Designing a nanobody against a GntR-type helix-turn-helix protein

The target is an HTH gntR-type domain-containing protein from Actinocatenispora, and the sequence used here may be just one domain of it. The binder is a nanobody, numbered sequentially along its chain rather than by an antibody scheme. All structures and effects on binding described here are computed predictions, not laboratory measurements.

Target sequence: MEAVPDIEVPKWEQIALDVEKQIRSGAYQPGQRVMSENTIAQAYGVARGTARRAIAGLVEWGMVRVRPRQGVYAAPRESWRKPA

Starting nanobody: QVQLQESGGGLVQAGGSLRLSCAASGGTSSIIQMAWFRQAPGKAREFAAGIRVVLGNTDYEDSVKGRFTISRDNAKNTMYLQMNSLKPEDTAVYYCAANTELLGNGGWRESEFNYWGKGTQVTVSS

Co-folded model of the target and the binder:
Amino acid sequence: MEAVPDIEVPKWEQIALDVEKQIRSGAYQPGQRVMSENTIAQAYGVARGTARRAIAGLVEWGMVRVRPRQGVYAAPRESWRKPA
Amino acid sequence: QVQLQESGGGLVQAGGSLRLSCAASGGTSSIIQMAWFRQAPGKAREFAAGIRVVLGNTDYEDSVKGRFTISRDNAKNTMYLQMNSLKPEDTAVYYCAANTELLGNGGWRESEFNYWGKGTQVTVSS
């Protein structure tokens, strides 16, 4: 897949695009738990606020759903945004 | 589906340098983290150096910090470990590892990685 330019694409969006790719490739099935905020922060080497923004972006894109106290889950396929 | 192949190991005198390579093939576009682990005779395999592929961030185990440098050539899907100022204690089989999904908390523990190379021997003589 295409590398994202560092200057023009925010880090949160680069992370969110990578997680979206993982969901579309089947690494996470619909309904399966995906990375928590803390796990994203550690895995991608960013501050928690950046990881939180990435999750918010994934929610906006229909790729994940957040369940309070339970975690972040890959959304049903019908909610996914169209591929770019 | 990711395949990893290490190269560059060998015998070197203390104080010397070696450069290890790990060529990745197959479904490499999904790789999130890559790392070098090492296993000395009779010891558990331990993390040495890692790179977070998307943003390029690197991490090192304390005993190699300042002597080892991990890097990645994205066009060639190849990770490198430059090892300088080698010590007899660095003698080990070095393994390339990768993941395409996070299997834990996103750290560098062995259980985080689901793809492994066969290893390459590094021997540092005094």

The site on the target comprises the helical residues Lys11, Gln14, Ile15, Asp18, Lys21, Gln22, Thr39, Gln42, Ala43 and Tyr44, and the loop residues Tyr28, Met35, Gly45 and Val46. Each step makes substitutions in the best nanobody so far, called the reference, and is compared with it.

What happens when the binder takes Arg52Ser and Gly106Tyr together? Arg52, in CDR2, hydrogen-bonds to the backbone of the target's Gln42 and Ala43 and lies against Ala43 and Tyr44. Gly106, in CDR3, only grazes Thr39, Gln42 and Ala43. The variant is a poorer predicted binder, and the starting design stays the reference. The prediction finds no reliable placement for it. Serine may be too short to replace arginine's bonds, or tyrosine too large for glycine's space, but this step cannot separate the two.

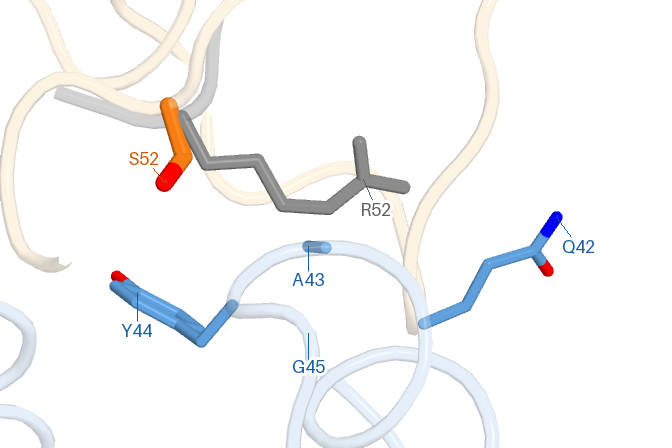
Arg52Ser near the target's Gln42, Ala43, Tyr44 and Gly45, with the variant laid onto the earlier pose, the old side chain gray, the new one orange and target residues blue. In every panel, a dashed line is a polar contact in that particular model; the text follows the consensus of the predictions, so the two can differ.

How does the nanobody fare with Gln33Met in CDR1 and Glu101Asn in CDR3? Gln33 brushes the target's Ala43, while Glu101 has faint contact with Gln22, Ala27 and Tyr28. The modelled interface improves greatly, and both substitutions enter the reference. Met33 rests against Ala43, and Asn101 hydrogen-bonds to the Ala27 backbone and to Tyr28, which it also leans on. The binder's Arg52 gains contact with Gly45, while its Leu102 loses a backbone hydrogen bond to Tyr28. Methionine plausibly suits alanine's nonpolar methyl group, and a short neutral amide may suit the target loop, though neither can be credited alone.

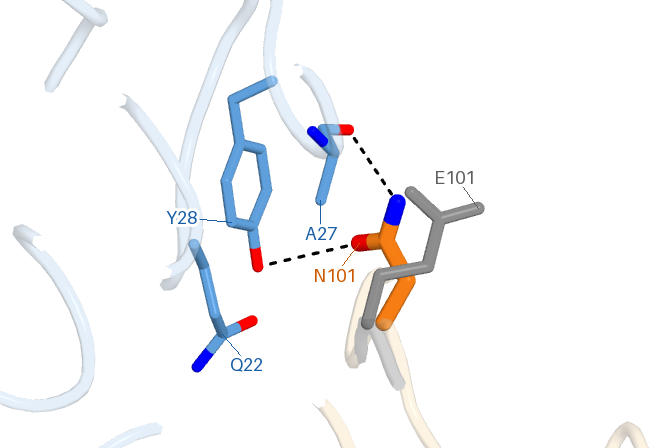
Glu101Asn beside the target's Gln22, Ala27 and Tyr28.

What does Gly106Leu do, at the binder position that skims the target's Thr39, Gln42 and Ala43? Predicted affinity is much lower, so glycine stays. The variant has no dependable modelled position on the target. Glycine needs little room and allows unusual backbone angles, and CDR3 may rely on either property here.

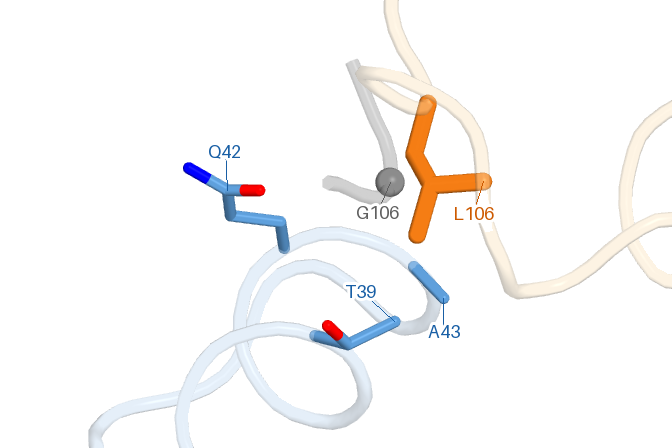
Gly106Leu near the target's Thr39, Gln42 and Ala43.

How do Met33Trp and Gly104Ser work out as a pair? The binder's Met33 sits against the target's Ala43, and the backbone of Gly104 hydrogen-bonds to Thr39. The pair comes out far behind in the prediction and is dropped. Trp33 still meets Ala43, but Ser104 only brushes Thr39, without the hydrogen bond. The binder's Leu102 gains contact with Gln22 and Tyr44, and Asn101 stops leaning on Tyr28. These shifts suggest that CDR3 is displaced, whether by the large ring, the loss of glycine or both.

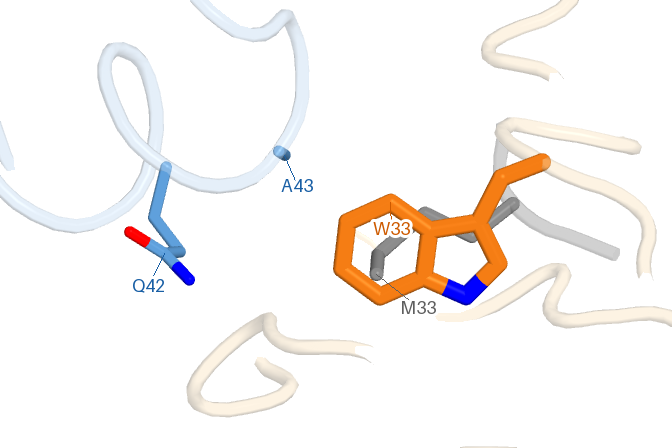
Met33Trp beside the target's Gln42 and Ala43.

What follows from Ile32Val, which trims a methyl group from a CDR1 side chain resting on the target's Tyr44? The modelled interface deteriorates sharply, and Ile32 is kept. Valine still touches Tyr44 and the binder's Ser29 gains contact with Lys21, but Arg52 loses its hydrogen bond to the Ala43 backbone. Isoleucine's extra bulk may help seat the neighboring loops, although the contacts explain so large an effect only in part.

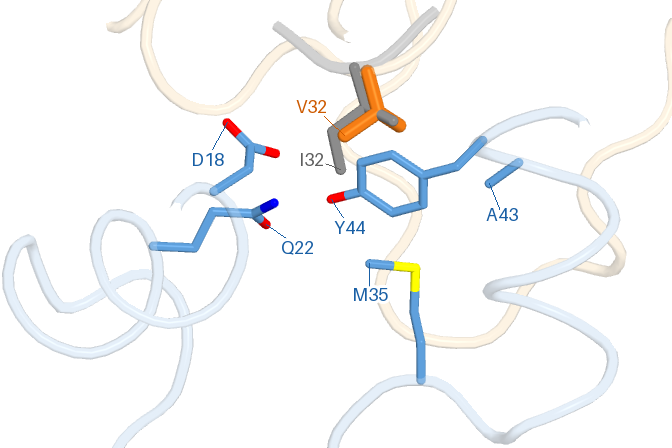
Ile32Val among the target's Asp18, Gln22, Met35, Ala43 and Tyr44.

What about Asn101Gln, which lengthens the binder amide that bonds to the target's Ala27 backbone and Tyr28? Predicted affinity is lower, and asparagine remains. Gln101 keeps the bond to Ala27 but loses its hold on Tyr28. In CDR2, Arg52 loses contact with Gly45, and Asn57 its hydrogen bond to the Tyr44 backbone. Glutamine is as long as the original glutamate, which also makes little contact with Tyr28, so the shorter side chain probably fits better.

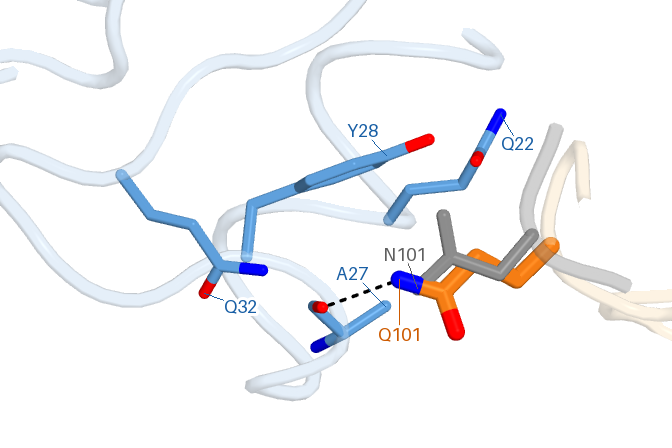
Asn101Gln near the target's Gln22, Ala27, Tyr28 and Gln32.

What comes of Asn99Phe, at a CDR3 position with no steady contact with the target? This variant comes out ahead in the prediction and becomes the reference. Phe99 only grazes the target's Ala43, and the binder's Asn101 no longer leans on Tyr28, so the contacts do not explain the gain. The ring might support the binding loops from within the nanobody.

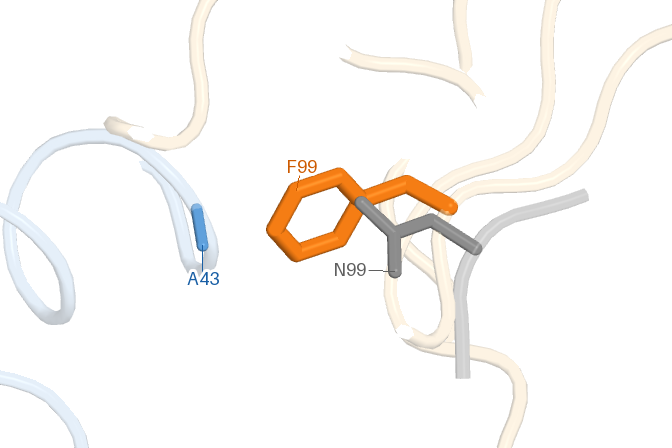
Asn99Phe near the target's Ala43.

And how does Asn105Phe fare, replacing a CDR3 residue that lightly touches the target's Thr39 and Gln42? It is a poorer predicted binder and is not carried forward. Phe105 presses against Gln42 and Ala43, and the binder's Asn101 makes hydrogen bonds to Gln22 and Tyr28, but Leu102 loses its contact with Tyr28. The ring may push the loop out of a better arrangement, at a cost the new contacts do not repay.

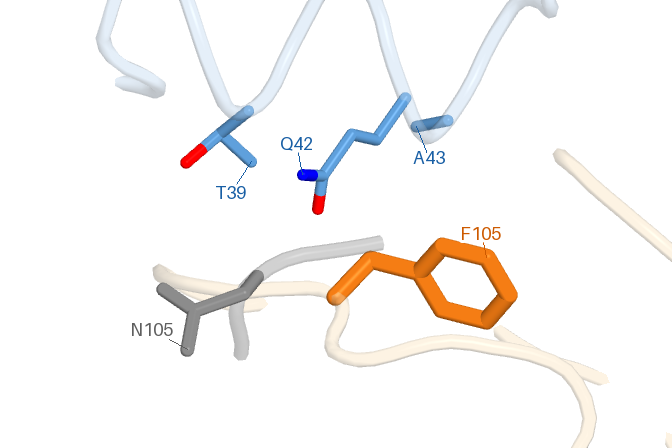
Asn105Phe beside the target's Thr39, Gln42 and Ala43.

What happens with Arg52Leu and Gly104Leu together? The binder's Arg52 bonds to the backbone of the target's Gln42 and Ala43 and lies along Ala43, Tyr44 and Gly45, while Gly104 now just skims Thr39. Predicted affinity is far lower, and the reference stands. No trustworthy arrangement of the complex emerges. Leucine's side chain cannot form hydrogen bonds at 52 and may crowd the loop at 104, so either could be responsible.

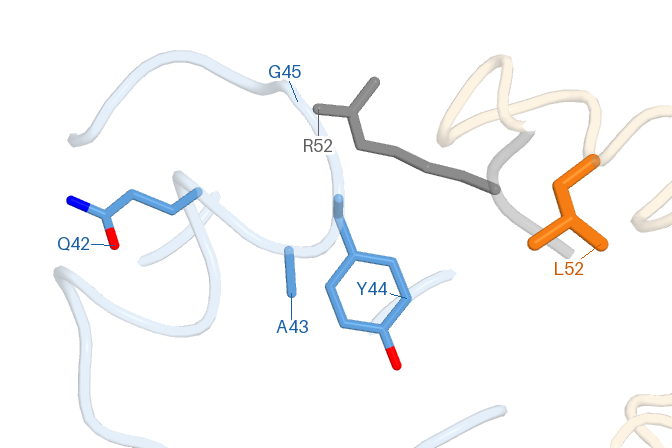
Arg52Leu near the target's Gln42, Ala43, Tyr44 and Gly45.

What is the effect of Ser29Asp, at a CDR1 residue that makes a backbone hydrogen bond with the target's Gln22? Predicted affinity is essentially unchanged, and serine is retained. Asp29 loses that bond and only brushes Lys21, with no salt bridge despite their opposite charges. The binder's Asn101 gains a hydrogen bond to Tyr28 and contact with Met35, while Leu102 loses Tyr28. These gains and losses may simply cancel.

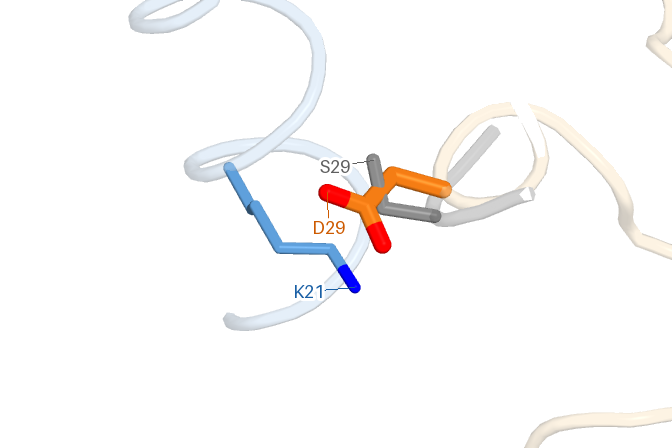
Ser29Asp near the target's Lys21.

How does the interface respond to Leu55Tyr, where the CDR2 leucine lies against the target's Lys11 and Gln14? In the model it deteriorates badly, so leucine stays. Tyr55 keeps those contacts, adds Ile15 and Val46, and hydrogen-bonds to the Lys11 backbone. Its neighbors suffer, however: Arg52 loses its bond to the Ala43 backbone, Asn57 its bond to the Tyr44 backbone, and Val54 its contact with Gln14. The larger ring appears to gain its own contacts by shifting the rest of CDR2.

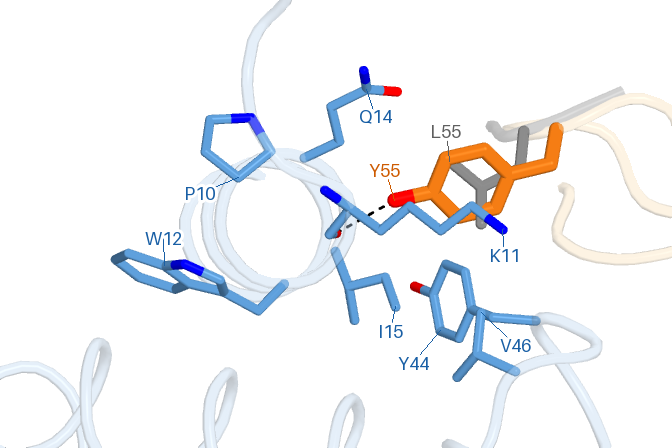
Leu55Tyr among the target's Pro10, Lys11, Trp12, Gln14, Ile15, Tyr44 and Val46.

What does Gly107Ser bring to a CDR3 position that has no lasting contact with the target? The prediction is about level, and the reference is unchanged. Serine makes no steady contact either. Although it adjoins Gly106, this position seems to have room for a small side chain.

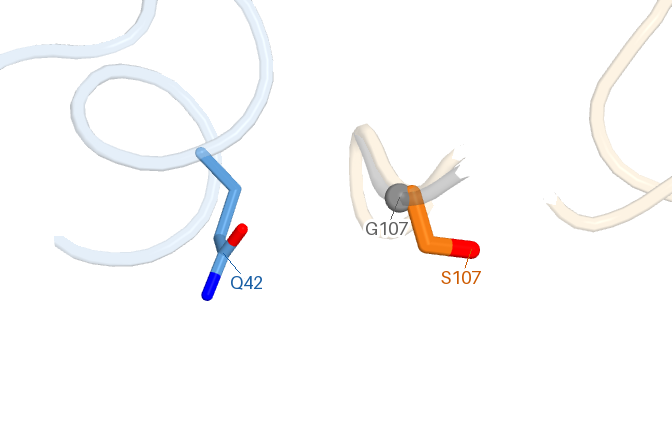
Gly107Ser near the target's Gln42.

What if Ser29Asp and Asn105Phe are combined? The binder's Ser29 has its backbone bond with the target's Gln22, and Asn105 grazes Thr39 and Gln42. The combination falls far behind in the prediction and is discarded. Asp29 only brushes Lys21 and Gln22, Phe105 again presses on Gln42 and Ala43, and the binder's Leu102 gains a backbone hydrogen bond to Tyr28. The separate steps point to phenylalanine as the likelier culprit, but the contacts do not show why the pair does worse than either substitution alone.

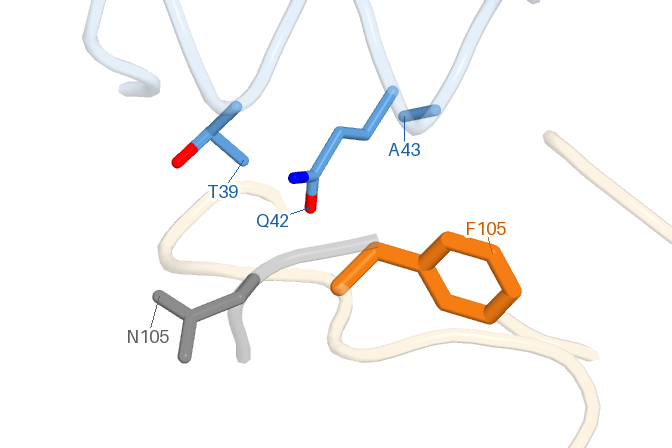
Asn105Phe beside the target's Thr39, Gln42 and Ala43.

How does Asn105Ser compare, putting a smaller residue at that same light contact with the target's Thr39 and Gln42? The modelled interface is about as good as before, and Asn105 stays. Serine grazes the same residues. Taken with the phenylalanine results, this suggests that the position prefers a small polar side chain.

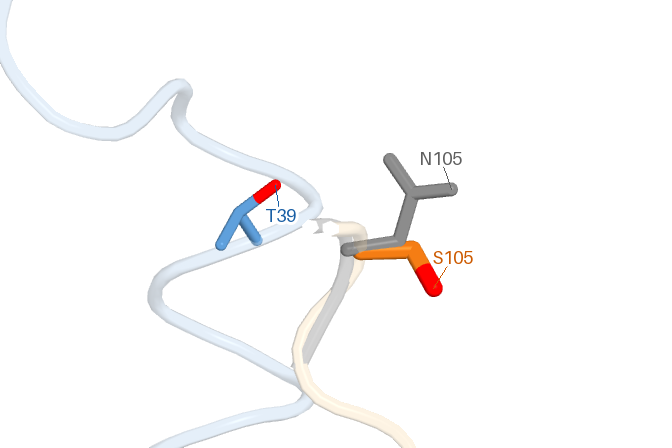
Asn105Ser near the target's Thr39.

What results from pairing Ser29Asp with Arg109Ser? The binder's Ser29 bonds with the target's Gln22, whereas Arg109, in CDR3, has no steady partner on the target. Predicted affinity hardly moves, and neither substitution is adopted. Asp29 skims Lys21 and Gln22, and Ser109 makes no lasting contact. Since Ser29Asp alone is also neutral, the charge at 109 probably matters little.

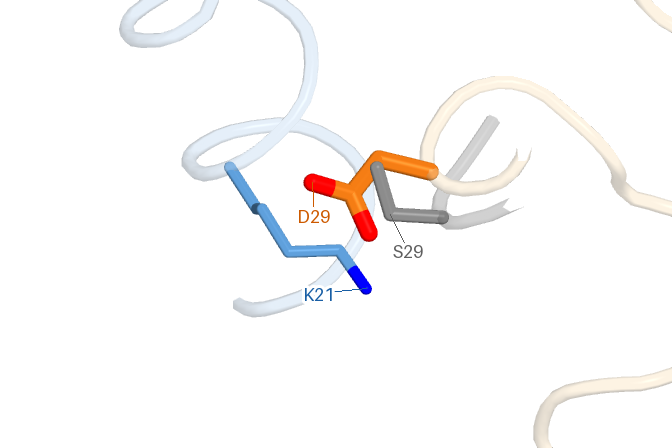
Ser29Asp near the target's Lys21.

What does Arg52Ser do by itself, replacing the binder side chain that bonds to the backbone of the target's Gln42 and Ala43 and lies along Ala43, Tyr44 and Gly45? The variant is a far poorer predicted binder, and arginine stays. The prediction cannot settle on where the nanobody sits, and this time the substitution at 52 is the only change. Backbone carbonyls at the end of a helix are good partners for a long, positively charged hydrogen-bond donor, a role that neither serine nor leucine is likely to fill.

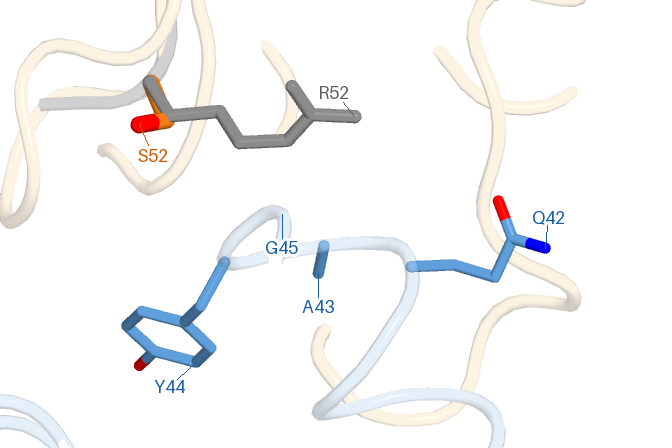
Arg52Ser near the target's Gln42, Ala43, Tyr44 and Gly45, with the variant laid onto the earlier pose.

The best design overall carries Gln33Met, Asn99Phe and Glu101Asn. It comes out far ahead of the starting nanobody in the prediction, and its interface is modelled with confidence.

Final nanobody: QVQLQESGGGLVQAGGSLRLSCAASGGTSSIIMMAWFRQAPGKAREFAAGIRVVLGNTDYEDSVKGRFTISRDNAKNTMYLQMNSLKPEDTAVYYCAAFTNLLGNGGWRESEFNYWGKGTQVTVSS

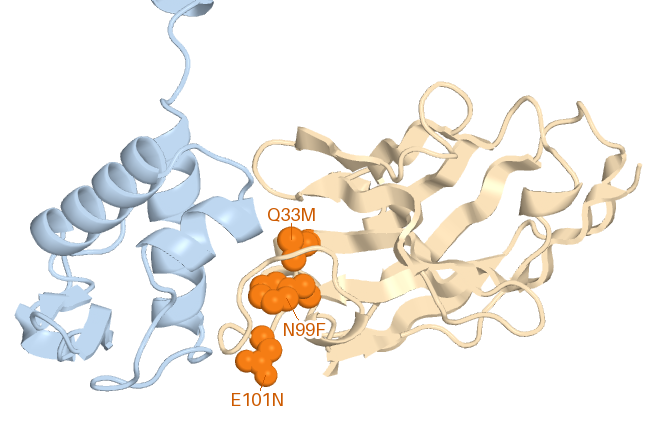
The whole final complex, with the target pale blue, the binder pale orange and the side chains that differ from the start shown as orange spheres.

The predictions favor a binder that grips the target from Gln42 to Gly45. In CDR2, that means arginine at 52 and asparagine at 57 to bond with this stretch of backbone, with the moderately sized nonpolar Val54 and Leu55 against the helix bearing Lys11, Gln14 and Asp18. In CDR1, they favor the full bulk of isoleucine at 32, against the target's Met35, Ala43 and Tyr44. Methionine at 33, resting on Ala43, is favored as a pair with the short amide of Asn101, although Asn101 is not among the steady contacts of the final model. In CDR3, Leu102 covers the target's Tyr28 and Met35, and phenylalanine is preferred at 99 despite scarcely touching the target.

Binder positions 29, 107 and 109 tolerate the small or polar replacements tried. The predictions disfavor shortening the side chains at 32 or 52, lengthening the amide at 101, and placing aromatic rings at 55 or 105, even when those rings add contacts. Near the target's Thr39 and Gln42, they favor keeping CDR3 slim, with a small polar residue at 105, glycine at 106 and, less certainly because it is never changed alone, glycine at 104.